Q: How does a binder grip a surface where acidic side chains surround exposed methionine and leucine? The target is an acyl carrier protein from Pseudonocardiaceae: MTSDGNAAISGRADEIKAIVCRVLDVPPSEVGLESRFVDDLGADSMDLLELLSHLEVEFDVRIDEDHLARLVHLRGVHDVLGEVLEA

The starting minibinder has 94 residues: SPRLERERREAAAVFDELKELGVFRAMLARIQRIAGDPSTDPLVRAILEDLIPTARIVASIGSIADVPEATGGDERAMRWPYRFVPVMKRRHDQ

Modelled complex:
């Protein structure tokens, strides 16, 4: 059984996925935990910055832009949010 | 259409507010600072460097109505104000 790796965001995977699907304009059925936003789903740099901003608003956190390389798939987003929420 | 025109006026008002508050200049400065830092992850630098031309345009224009001329019709840059400005407003207000 695979875990999110951080209890701070446990149980919020559906919320994160909904945000990603909305920002990238892709159906949830096309997005797996390791579907790559750029390579598989067609995201560009603007989409990634927009995604970062939506995550900040929805989770009421600050995510420095140096985390952009980690917003590569849903698992990466979970990891970043877990780290930021824990700090 | 009247609905589309209302949406454009609302986006323009939010853009003007954020511009008056210096939000776009602050975003540009932060992106440039991180991209210019030698310790920045090369992939992060590449992403931010790709954003700088659009961020510079957005920080420099006087109103959202100037976007088509300032961007030369680049579809990505033309979409920024209508998609990104509302979330920046919400982020700023928090």
């Amino acid at each position: 059984m695979t875990s999110d790796g951080n209890a701070a965001i446990s149980g919020r995977a559906d919320e994160i996925k909904a945000i990603v699907c909305r920002v990238l304009d892709v159906p949830p059925s096309e997005v797996g935990l390791e579907s790559r936003f750029v390579d598989d789903l067609g995201a560009d740099s603007m989409d990634l910055l927009e995604l970062l901003s939506h995550l900040e608003v929805e989770f009421d956190v600050r995510i420095d832009e140096d985390h952009l390389a980690r917003l590569v798939h849903l698992r990466g987003v979970h990891d970043v949010l877990g780290e930021v929420l824990e700090a | 259409s009247p609905r589309l025109e209302r949406e454009r006026r609302e986006a323009a008002a939010v853009f003007d507010e954020l511009k008056e508050l210096g939000v776009f200049r602050a975003m540009l400065a932060r992106i440039q600072r991180i991209a210019g830092d030698p310790s920045t992850d090369p992939l992060v630098r590449a992403i931010l460097e790709d954003l700088i031309p659009t961020a510079r345009i957005v920080a420099s224009i006087g109103s959202i109505a100037d976007v088509p001329e300032a961007t030369g019709g680049d579809e990505r840059a033309m979409r920024w104000p209508y998609r990104f400005v509302p979330v920046m407003k919400r982020r700023h207000d928090q």

A: It has to cover nonpolar groups while leaving charged ones a partner or access to water. Each step makes replacements in the template, the best binder so far, and is compared with it. All structures and changes in binding here are computed, not measured.

Q: What comes of alanine in place of Gly36 and arginine in place of Trp80?

A: Predicted binding is far weaker, with no reliable placement on the target. Trp80, in helix 5, had covered target Met46, while Gly36, in helix 2, had no steady contact. A charge probably suits that methionine poorly, though neither replacement is tested alone.

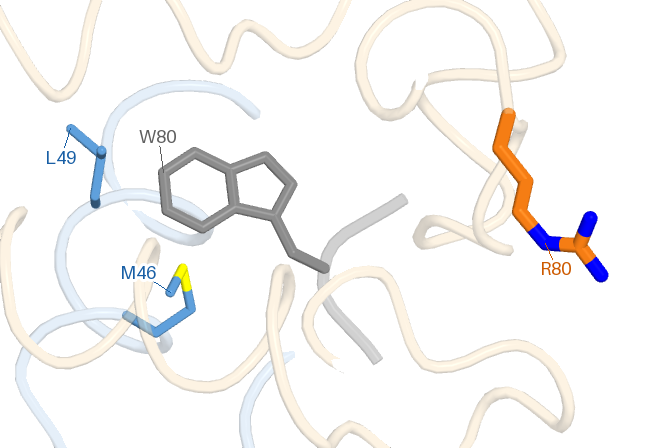
Arginine (orange) in place of Trp80 (gray), with target Met46 and Leu49 (blue), the variant laid onto the earlier pose. Here and below, any dashes link polar atoms that lie close in one sampled model; the text follows the consensus of the predictions, so the two can differ.

Q: And lysine in place of Arg83, in helix 5?

A: It is predicted to bind worse. Lysine keeps the salt bridge to target Glu50 but loses the hydrogen bond to the backbone of target Val23. Arginine's broader head may reach several partners more easily.

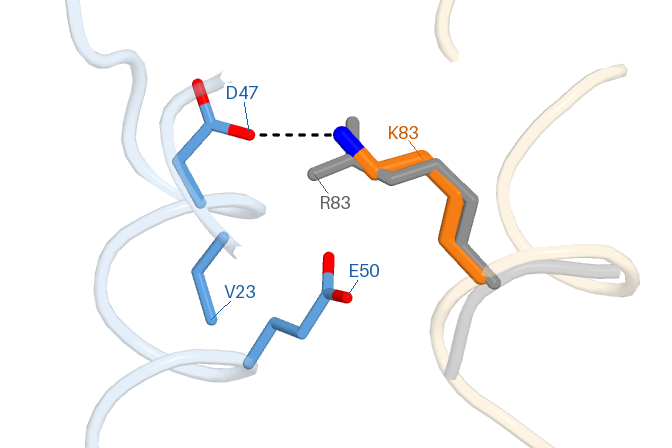
Lysine in place of Arg83, with target Val23, Asp47 and Glu50.

Q: What about tyrosine in place of Arg83?

A: Predicted affinity decreases sharply. Tyrosine lies against target Glu50 without the salt bridge or the Val23 bond. Binder Arg79 pairs with that glutamate instead, apparently an inadequate substitute.

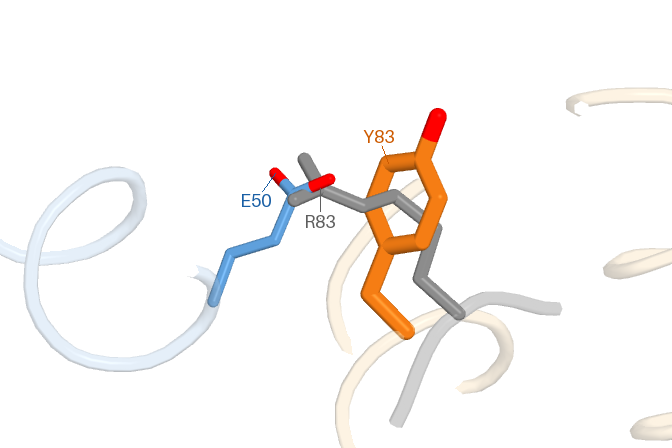
Tyrosine in place of Arg83, with target Glu50, the old binder laid onto the new pose.

Q: How does threonine fare in place of Val44, in helix 3?

A: Predicted binding is stronger, and this becomes the template. Valine rested against target Asp66 and Ala69. Threonine, similar in size but bearing a hydroxyl, stays against Asp66 and hydrogen-bonds to the backbone of both, which likely explains the gain.

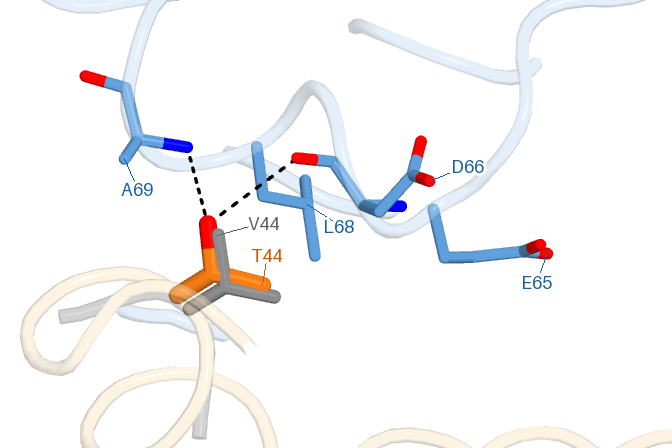
Threonine in place of Val44, with target Glu65, Asp66, Leu68 and Ala69.

Q: Glycine in place of Ser60, with asparagine in place of Gln94?

A: The pair comes out far behind in the prediction. Gln94, at the binder's tip, touched target Val57 and bonded to its backbone; asparagine holds no lasting contact here. Position 60 makes none either way, but glycine may loosen helix 3.

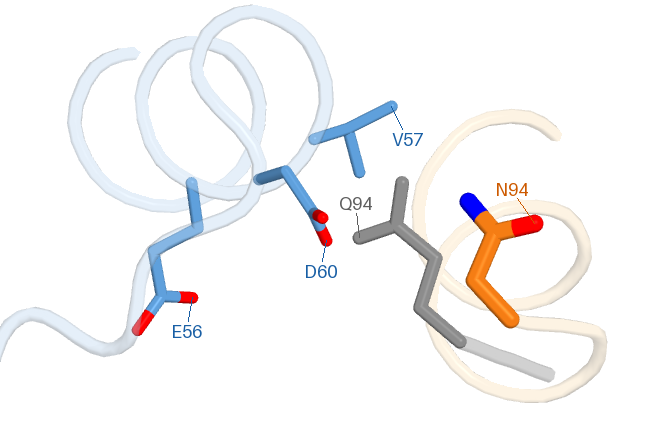
Asparagine in place of Gln94, with target Glu56, Val57 and Asp60.

Q: What does leucine do in place of Val87, in helix 5?

A: Predicted affinity is about unchanged, so valine stays. Leucine keeps the contacts with target Ser53 and His54 and extends to Val57, but binder Arg91 no longer nestles against target Ser53. These changes may offset one another.

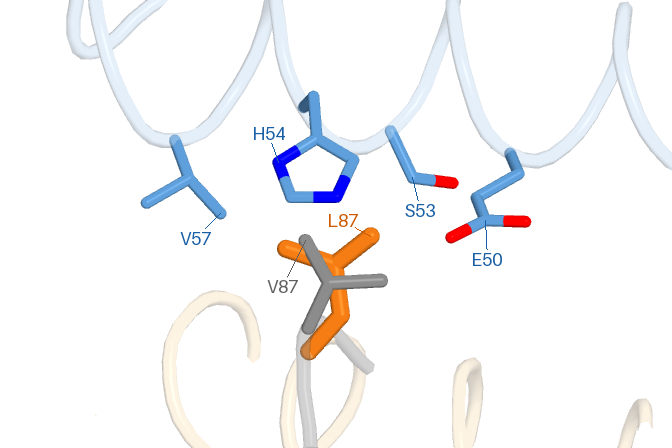
Leucine in place of Val87, with target Glu50, Ser53, His54 and Val57.

Q: Suppose a step puts alanine in place of Leu43 and arginine in place of Phe84?

A: That is computed to be highly unfavorable, and no dependable pose emerges. Leu43, in helix 3, had met target Ala69, and Phe84, in helix 5, had covered target Leu49 and Glu50. Losing nonpolar cover at either spot could be responsible.

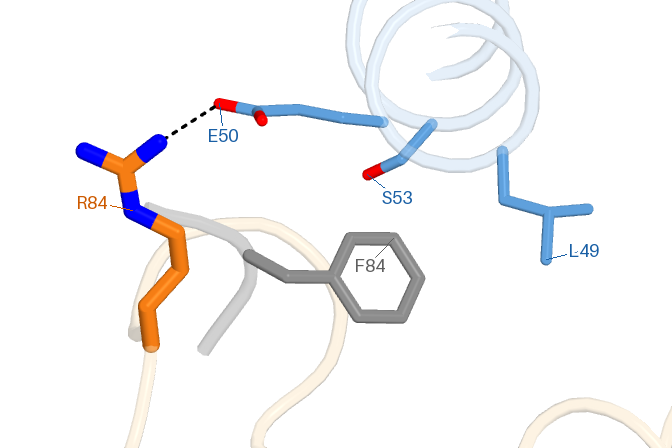
Arginine in place of Phe84, with target Leu49, Glu50 and Ser53.

Q: And lysine in place of Arg83, now with isoleucine in place of Gln94?

A: The prediction comes out roughly level, and the template stands. Lysine loses the target Val23 bond but keeps this template's salt bridges to target Asp47 and Glu50; isoleucine lets go of target Val57. The Asp47 pairing may make lysine more tolerable than before, though its effect is not isolated.

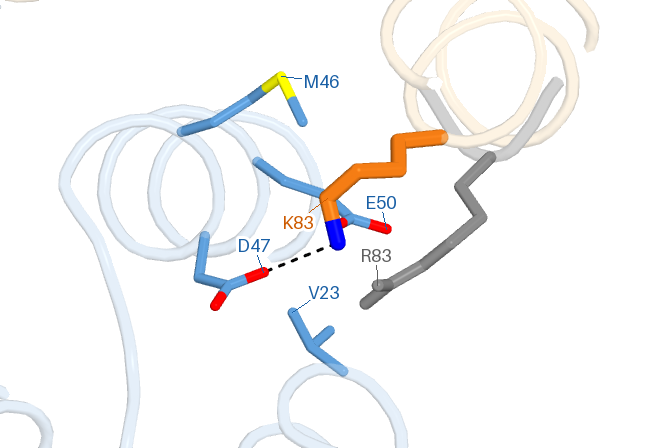
Lysine in place of Arg83, with target Val23, Met46, Asp47 and Glu50.

Q: What of arginine in place of Ile34, in helix 2, and tyrosine in place of Leu43?

A: Predicted binding is weaker. Ile34 only grazed the target, whereas arginine forms salt bridges with its Asp64 and Asp66, and tyrosine still meets its Ala69. However, binder Arg30 and Thr44 lose their snug fit against target Glu65 and Asp66, respectively, which may outweigh the new pairing.

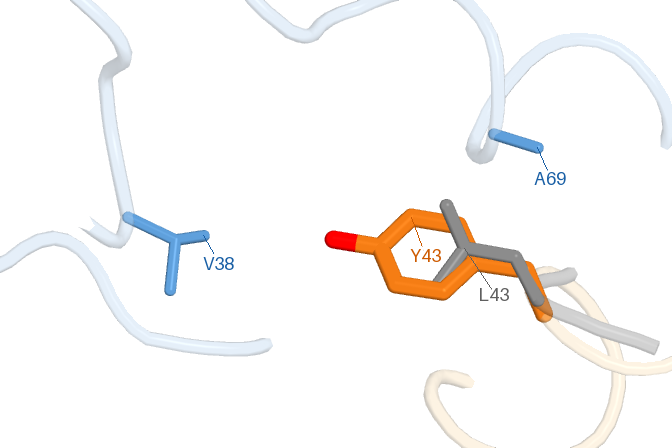
Tyrosine in place of Leu43, with target Val38 and Ala69.

Q: Methionine in place of Arg83?

A: This variant is predicted to bind far worse. Methionine merely brushes target Glu50, giving up the salt bridges to Asp47 and Glu50 and the bond to Val23. Length without charge seems insufficient.

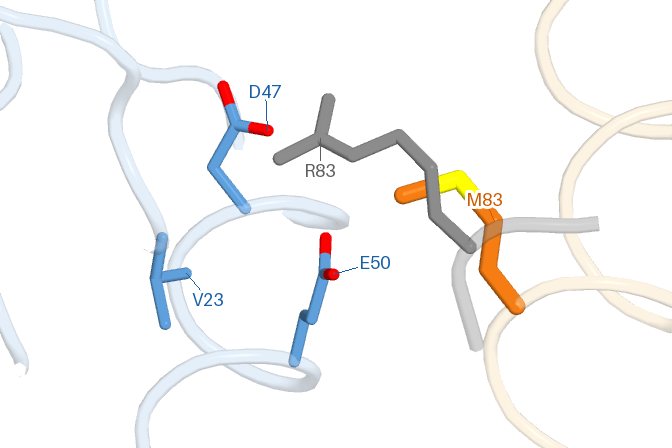
Methionine in place of Arg83, with target Val23, Asp47 and Glu50.

Q: What if methionine in place of Arg83 comes with arginine in place of Ile34?

A: Predicted affinity again decreases greatly. Arg34 pairs with target Asp66, while Met83 touches target Glu50 but cannot form a salt bridge. Charge added elsewhere apparently does not make up for its loss here.

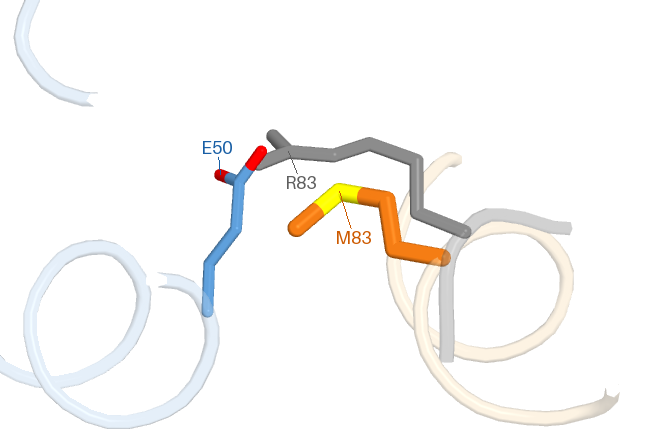
Methionine in place of Arg83, with target Glu50, the old binder overlaid on the new pose.

Q: How about valine in place of Thr44 and arginine in place of Trp80?

A: They fall far behind in the prediction, leaving the pose uncertain. Valine lacks the hydroxyl for bonding to the target backbone, and arginine removes the ring from target Met46. Since the starting design finds a pose with valine, Arg80 is the likelier cause.

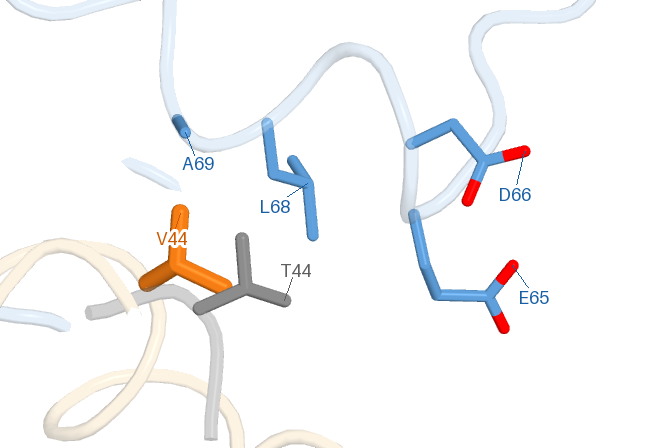
Valine in place of Thr44, with target Glu65, Asp66, Leu68 and Ala69.

Q: Alanine in place of Leu48, in helix 3, and lysine in place of Val87?

A: Predicted binding is much weaker. Leu48 had leaned on target Leu68, and Val87 on target Ser53 and His54; neither new residue keeps a steady contact. Alanine is probably too short, and lysine may prefer water, but their effects cannot be separated.

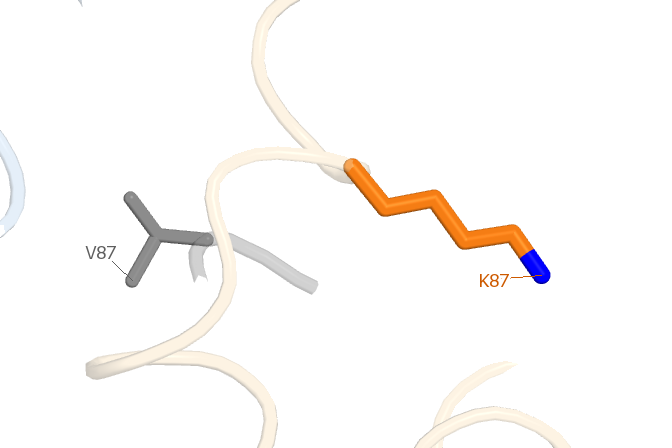
Lysine in place of Val87, the old binder laid onto the new pose, with no target residue near enough to draw.

Q: And arginine in place of Glu20, in helix 1, with asparagine in place of Gln94?

A: Predicted affinity increases, and both enter the template. The binder shifts, and Asn94 lies against target Glu56 and Val57, bonding to the backbone of Val61 instead of Val57. Binder Met27 gains target Leu49 and Glu65, and binder Arg30 pairs with target Asp64, while binder Thr54 and Arg76 release target Met46 and Asp44.

Position 20 has no steady contact before or after, but reversing its charge may suit an acidic target. Asparagine also features in the step with Gly60, so it cannot simply take the credit.

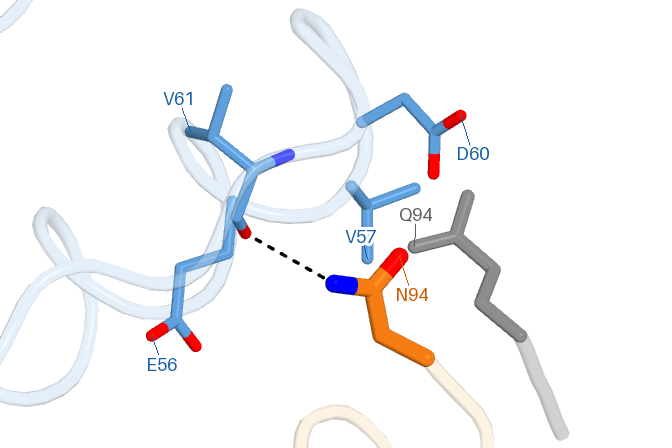
Asparagine in place of Gln94, with target Glu56, Val57, Asp60 and Val61.

Q: What follows from lysine in place of Arg3, in helix 1, and phenylalanine in place of Trp80?

A: The step is computed to be very unfavorable. Tryptophan in this template spans target Asp44, Ser45 and Met46, while phenylalanine reaches only Met46. Lys3 loses just a glancing contact with target Asp25, so the smaller ring is the more plausible cause.

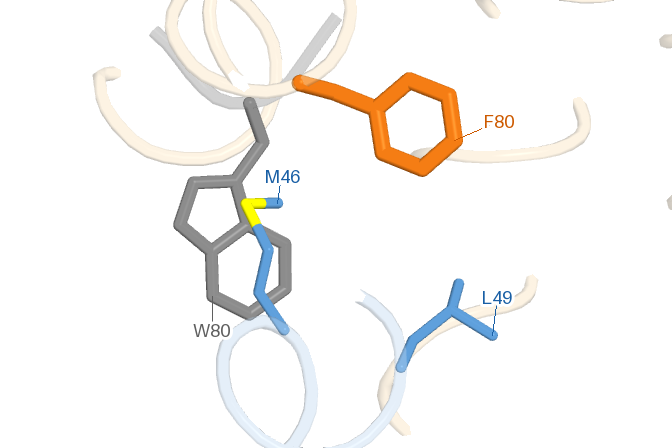
Phenylalanine in place of Trp80, with target Met46 and Leu49, the old binder laid onto the new pose.

Q: Tyrosine in place of Leu51, in helix 3, and tryptophan in place of Asn94?

A: The result is predicted to bind much worse. The pose moves, and tyrosine keeps target Met46 and Leu49 but loses Ser45. Tryptophan trades asparagine's contacts, including the backbone bond, for a touch on target Asp60. Either ring may be too bulky.

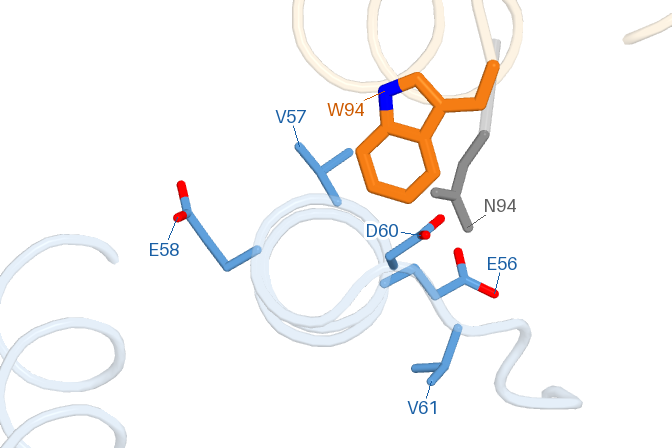
Tryptophan in place of Asn94, with target Glu56, Val57, Glu58, Asp60 and Val61, the old binder overlaid on the new pose.

Q: Which design leads overall?

A: The one carrying Arg20, Thr44 and Asn94 is predicted to bind far better than the start, with a confidently modelled interface: SPRLERERREAAAVFDELKRLGVFRAMLARIQRIAGDPSTDPLTRAILEDLIPTARIVASIGSIADVPEATGGDERAMRWPYRFVPVMKRRHDN

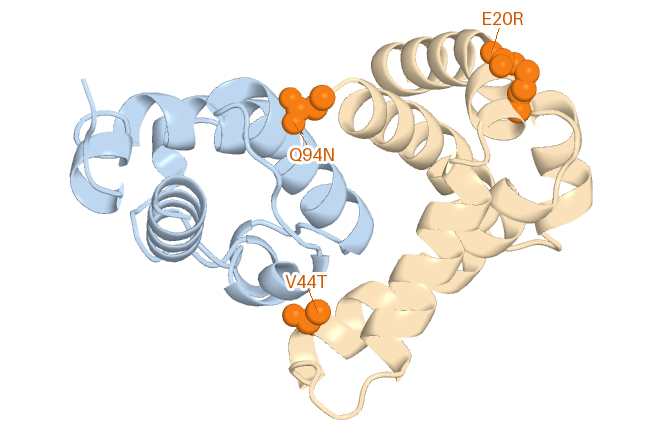
The whole complex, target pale blue and binder pale orange, with side chains that differ from the start as orange spheres.

Q: What does this target want from a binder?

A: The predictions favor a nonpolar center with positive charges around it. Binder Leu51, Trp80, Phe84 and Val87 cover the target's Met46 and Leu49 patch, while binder Leu43, Ile47 and Leu48 cover its Leu68 and Ala69. Position 83 needs a positive side chain, with arginine the safer choice, facing target Asp44, Asp47 and Glu50. Binder Arg30 and Arg91, never varied, pair with other acidic groups.

Small polar residues that reach the target backbone also fit: threonine at 44 and, alongside Arg20, asparagine at 94. The predictions argue against an uncharged residue at 83. With less certainty, because these replacements come in pairs, they also discourage charge at 80, 84 or 87, smaller side chains at 43, 48 or 80, and large rings at 43, 51 or 94.